The target is NifW, a nitrogenase-stabilizing protein from cyanobacteria: MTPSLLRQFWHFVEQAQVGRLLSMDDHALQGWLVTQFSDVYPLEHNQRYHLERYISSRLSLIRDVAREQVLQARVDCP

The starting design is a 69-residue minibinder: MTPEEIERAARSLLELSRTGTIEDVEREARDITRLIRRNDGFSEEEKFELLMDVRLRARIAKRRIRRAA

The binder lays its third helix along a mostly helical site. At one end are the target's Met1, Pro3 and Leu6. The middle offers nonpolar Trp10, Leu61 and Val65, bordered by Glu14, Tyr54 and Arg58, and the far end presents acidic Asp64 and Glu68 beside Leu71.

All structures and binding changes here are computed predictions, not measurements. Each candidate is built on the template, the best design so far, and its replacements carry forward only if it does better.

The Glu49→Ile + Arg63→Phe candidate is predicted to bind more weakly than the template. Isoleucine still touches the target's Tyr54 but cannot keep glutamate's hydrogen bond to the Met1 backbone. Phe63 settles against target Glu68, Leu71 and Gln72, while binder Arg64 and Arg67 lose their salt bridges to Glu68. The added packing apparently cannot repay the polar losses.

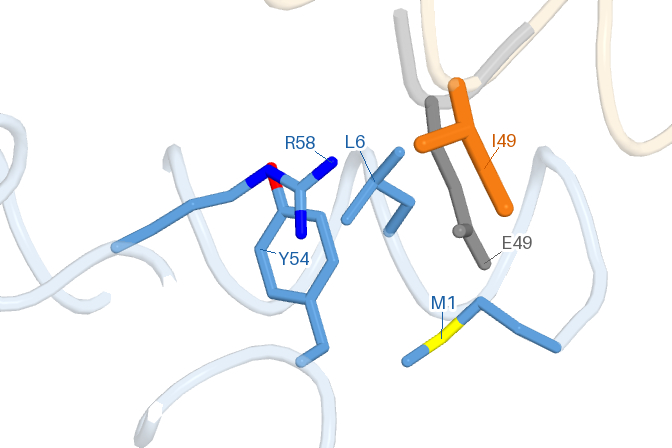
Glu49→Ile beside target Met1, Tyr54 and Arg58, with the old side chain gray, the new one orange and target residues blue. Dashes in these pictures mark polar contacts in a single prediction; only those that persist from model to model count as bonds in the text.

The predicted effect of Leu56→Phe + Ile60→Val + Arg67→Leu on binding is detrimental. Phe56 adds a contact with target Glu14, but the shorter Val60 no longer reaches target Glu68, which also loses its bridges to binder positions 64 and 67. Binder Arg59 picks up that carboxylate, seemingly without making up the difference.

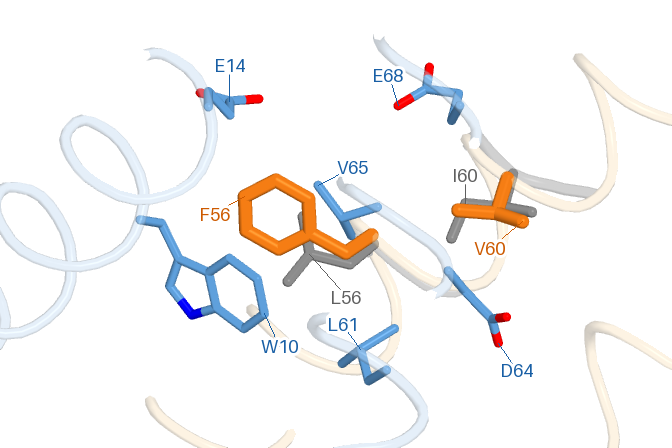
Leu56→Phe and Ile60→Val with target Trp10, Val65 and Glu68.

In this binder, Phe48→Tyr + Asp53→Arg + Ile60→Phe is expected to reduce binding sharply. The complex cannot be modelled reliably, so there are no new contacts to read. One plausible cause is that binder Asp53 pairs with target Arg58, and an arginine there would turn attraction into repulsion.

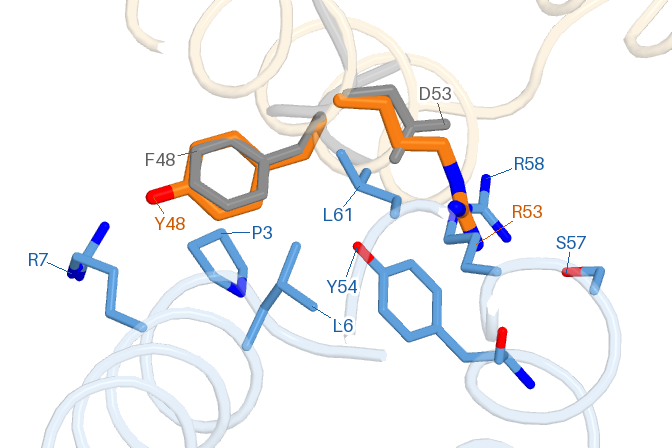
Phe48→Tyr and Asp53→Arg, laid onto the template's pose, near target Pro3, Leu6 and Arg58.

Leu56→Phe + Arg57→Tyr is worth a look, because it improves predicted binding. Both positions keep their target partners: Trp10, Leu61 and Val65 for residue 56, and Leu61 for residue 57. Aromatic rings may cover this nonpolar patch better, though the pair does not reveal which one matters. This candidate becomes the template.

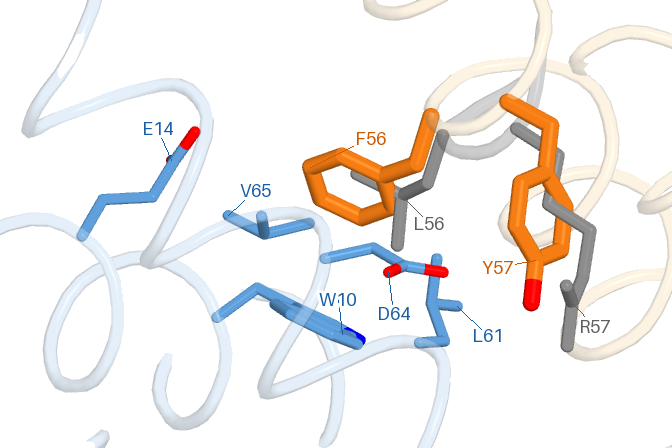
Leu56→Phe and Arg57→Tyr with target Trp10, Leu61 and Val65.

The outcome of Phe56→Leu + Arg63→Lys is no real change in computed binding. Leucine gives up target Val65 but holds Trp10 and Leu61, and Lys63, like the arginine before it, only grazes target Glu68. The ring at binder position 56 therefore looks dispensable.

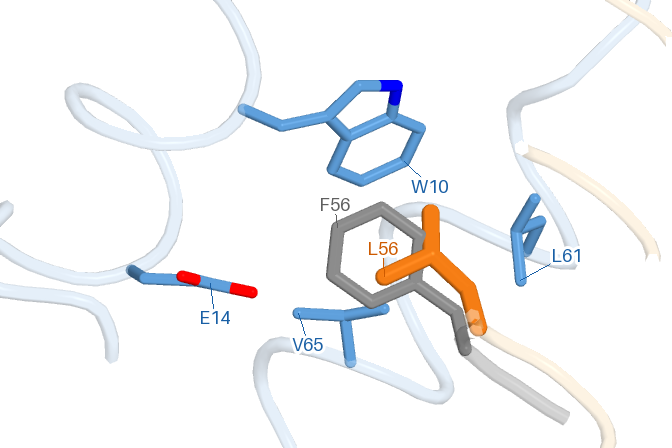
Phe56→Leu among target Trp10, Leu61 and Val65.

What Pro3→Gln + Phe56→Leu does to modelled binding is leave it about as it is. Here leucine retains all three of phenylalanine's target partners. Position 3, in the binder's first helix, goes from no lasting contact to brushing target Arg58, probably too little to matter.

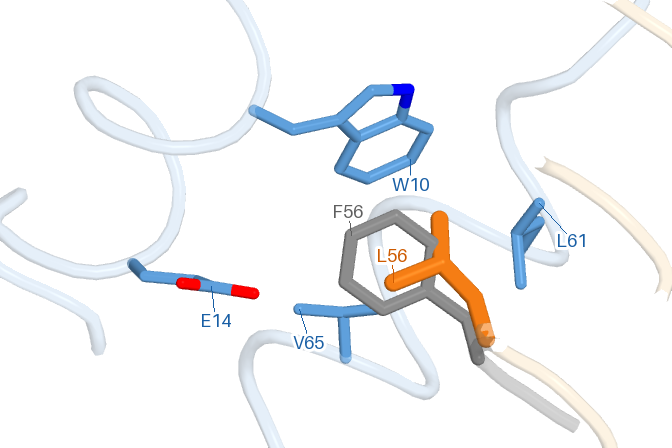
Phe56→Leu with target Trp10, Glu14, Leu61 and Val65.

The Arg11→Ser + Met52→Phe candidate is expected to bind less well than the template. Serine drops only a faint contact with target Ser60. Phe52 keeps methionine's hold on target Leu6 and Trp10 and adds Arg7, but binder Phe48 loses Leu6 and Arg7, and binder Glu45 loses its hydrogen bond to target Met1. The rigid ring may crowd its neighbor one helical turn away.

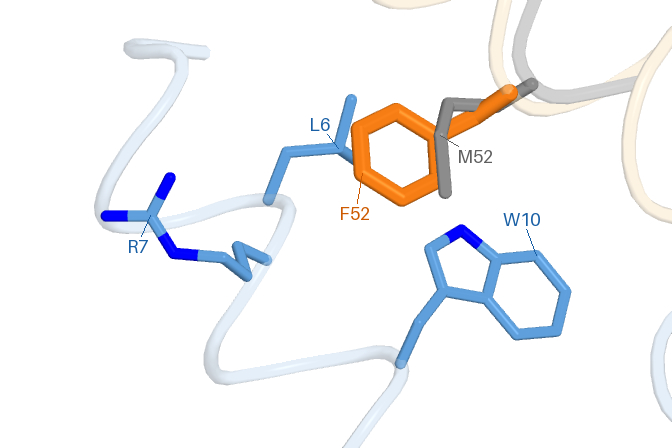
Met52→Phe beside target Leu6, Arg7 and Trp10.

The effect of Leu14→Met + Leu50→Glu on predicted binding is strongly detrimental. The two leucines only skim target Asp64 and Arg58, respectively. Met14 makes no lasting contact, while Glu50 gains a salt bridge to Arg58, so the contacts do not explain the drop. The leucines may instead help hold the binder's own helices together.

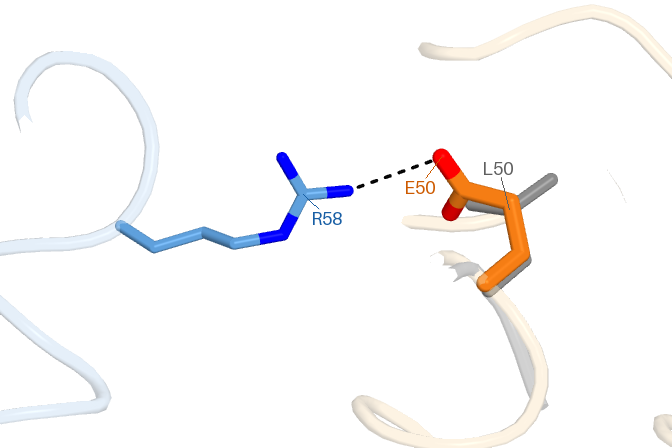
Leu50→Glu next to target Arg58.

In this binder, Phe48→Gln + Phe56→Leu does not appreciably alter computed binding. Glutamine stays on target Pro3 but releases Leu6 and Arg7, and binder Glu45 loses its backbone hydrogen bond. Leu56 keeps the central contacts. This template seems able to tolerate a polar side chain at position 48.

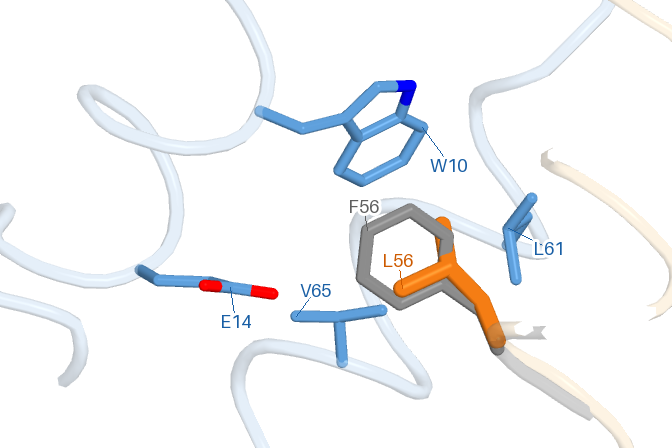
Phe56→Leu facing target Trp10, Leu61 and Val65.

Arg64→Glu + Arg67→Gln deserves attention, because it is predicted to impair binding. Both arginines form salt bridges with target Glu68, and binder Arg67 also lies against target Leu71. Neither new residue holds a contact. Although binder Arg59 and Arg63 take over the pairing with Glu68, trading two positive charges for a negative one probably suits this acidic patch poorly.

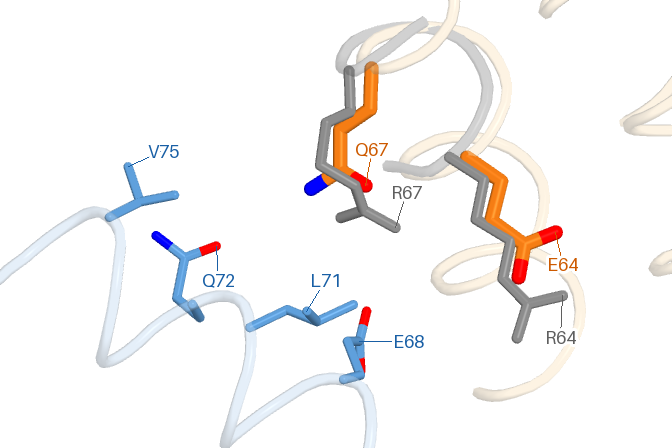
Arg64→Glu and Arg67→Gln near target Glu68, Leu71 and Gln72.

The outcome of Met52→Gln + Arg64→Leu is a loss of modelled binding. Polar glutamine keeps target Leu6 but leaves Trp10, whose broad ring is a natural partner for methionine. Leu64 only brushes target Leu71, and binder positions 64 and 67 both lose their bridges to Glu68. Either replacement could be responsible, and new bridges from binder Arg11 and Arg59 evidently fall short.

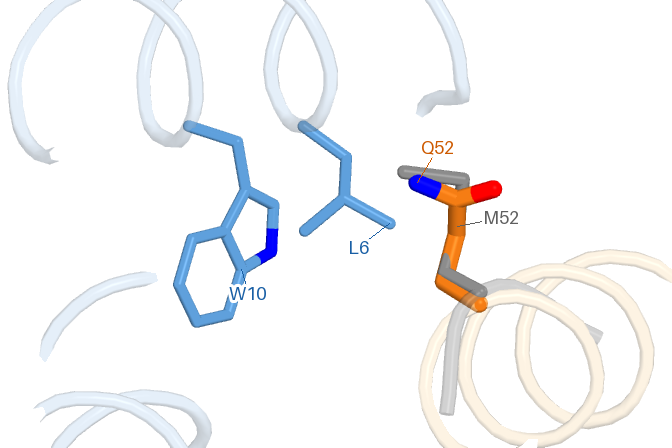
Met52→Gln beside target Leu6 and Trp10.

What Ile6→Met + Thr33→Val + Phe56→Leu does to predicted binding is strengthen it. The contacts do not show why: Leu56 keeps target Trp10 and Leu61 and sheds Val65, while binder positions 6 and 33 have no lasting target contact before or after. Since earlier candidates with Phe56→Leu come out level, the gain may come from packing within the binder, around its first two helices. All three replacements enter the template, joining Tyr57.

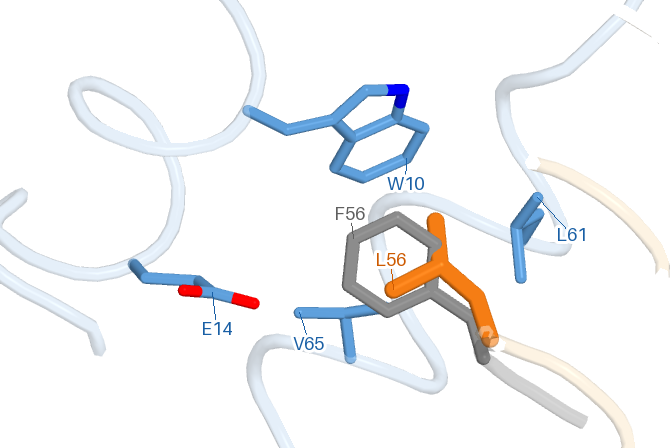
Phe56→Leu alongside target Trp10, Leu61 and Val65.

The Thr19→Val + Met52→His candidate is expected to bind on par with the new template. Binder position 19 stays out of the interface. Histidine covers target Leu6 and Trp10 as methionine does, although binder Glu49 slips off Leu6. Its compact ring may preserve the Trp10 contact that glutamine loses, with less crowding than phenylalanine.

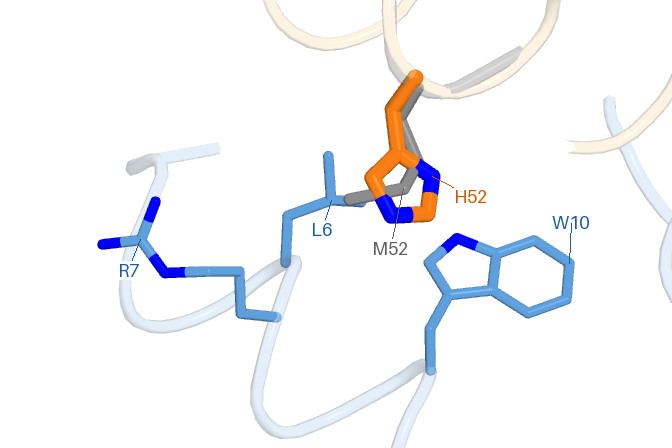
Met52→His with target Leu6, Arg7 and Trp10.

The computed effect of Glu49→Arg + Arg63→Trp + Arg67→His on binding is severely unfavorable. Arg49 puts a positive charge near target Arg58, and the hydrogen bonds from binder positions 45 and 49 to target Met1 vanish. Trp63 spreads over the target's Arg67, Glu68 and Leu71, but binder His67 disengages and Arg64 loses Glu68. Polar anchoring thus appears to suffer at both ends of the helix.

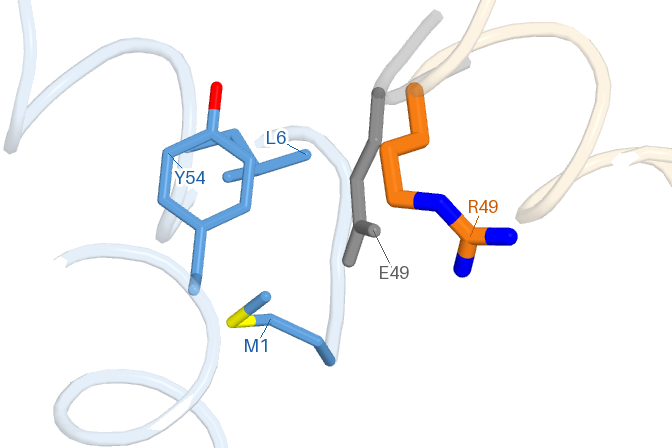
Glu49→Arg near target Met1, Leu6 and Tyr54.

In this binder, Pro3→Gln + Phe48→Met reduces predicted binding. Binder Gln3 again merely grazes target Arg58, while Met48 keeps the target's Pro3 and loses Leu6. That lost contact is not a sufficient explanation, because Gln48 also gives it up, on the previous template, at no evident cost.

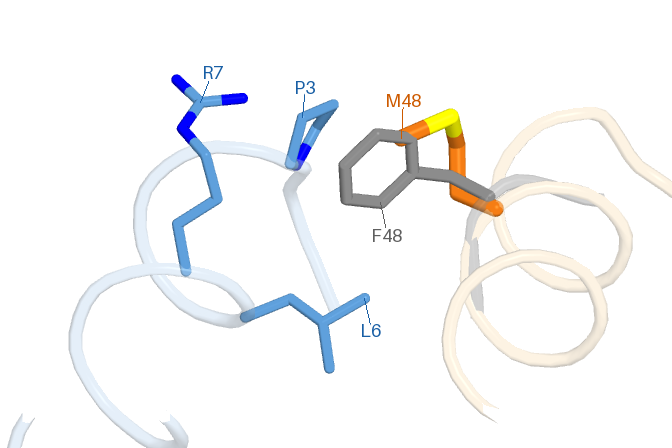
Phe48→Met beside target Pro3, Leu6 and Arg7.

Arg63→Lys + Arg67→Met merits a look, because it hardly moves modelled binding. Met67 retains only a trace of the contact with target Leu71, and binder positions 64 and 67 lose their bridges to target Glu68. However, Lys63 turns glancing contacts into a salt bridge with Glu68 and a hydrogen bond to target Gln72, and binder Arg59 joins in at Glu68. These may offset the losses.

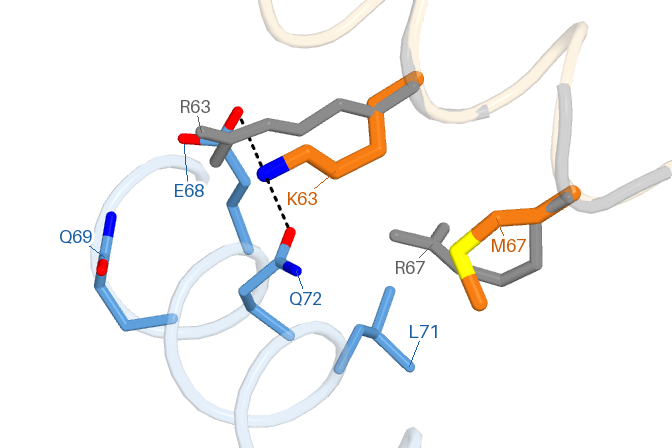
Arg63→Lys and Arg67→Met with target Glu68, Leu71 and Gln72.

The outcome of Glu45→Phe + Glu49→Met + Arg64→Tyr is a large predicted loss of binding. Phe45 lies across target Met1, Thr2 and Pro3, and Met49 stays on target Tyr54, but neither keeps the glutamates' hydrogen bonds to the Met1 backbone. Tyr64 exchanges salt bridges with target Asp64 and Glu68 for contact with Leu71. Nonpolar surface again seems a poor substitute for matched polar groups.

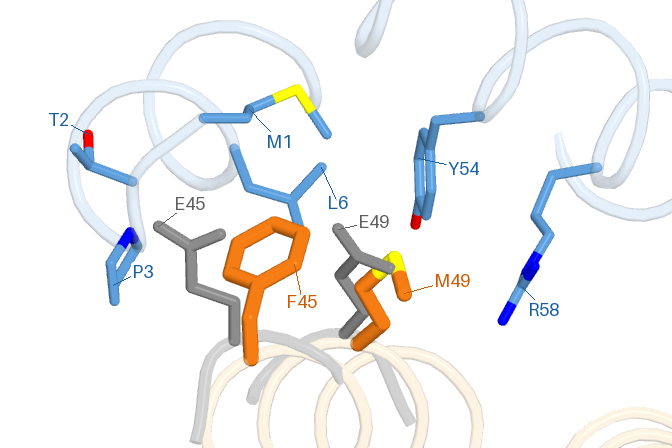
Glu45→Phe and Glu49→Met around target Met1, Thr2, Pro3 and Tyr54.

The best design overall carries Ile6→Met + Thr33→Val + Arg57→Tyr, with position 56 back at its original leucine. Its interface is confidently modelled, and it is predicted to bind far better than the start.

Its sequence is: MTPEEMERAARSLLELSRTGTIEDVEREARDIVRLIRRNDGFSEEEKFELLMDVRLYARIAKRRIRRAA

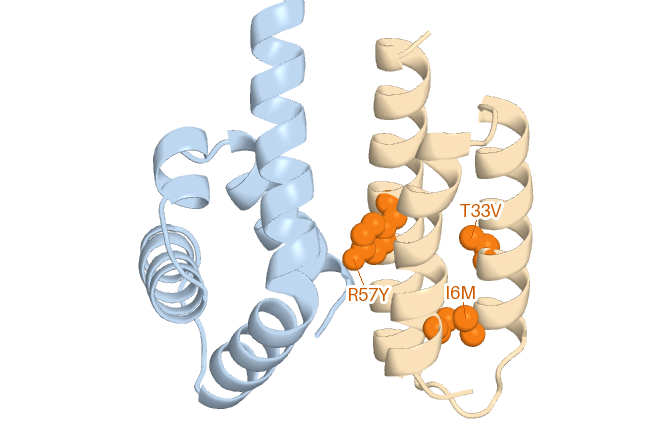
The whole final complex, with the target pale blue, the binder pale orange and the side chains that differ from the start as orange spheres.

Against NifW, the predictions favor a helix with an acidic beginning, a nonpolar middle and a basic end. Binder Glu45 and Glu49 accept hydrogen bonds from the target's Met1 backbone, and binder Asp53 engages target Tyr54 and Arg58. Binder Phe48, Met52, Leu56, Tyr57 and Ile60 cover the target strip from Pro3 and Leu6 through Trp10 to Leu61 and Val65. Leucine appears sufficient at 56, and methionine or histidine fits at 52. Binder Arg59 pairs with target Glu14, while binder Arg64 and Arg67 meet the acidic patch at target Asp64 and Glu68, where a lysine at 63 may share the work.

The predictions disfavor candidates that swap the acidic anchors for nonpolar or positive residues, remove Arg64, or put phenylalanine or glutamine at 52, although each of these changes comes bundled with others. They also suggest attending to the supporting helices, since predicted binding can rise or fall with replacements that scarcely meet the target.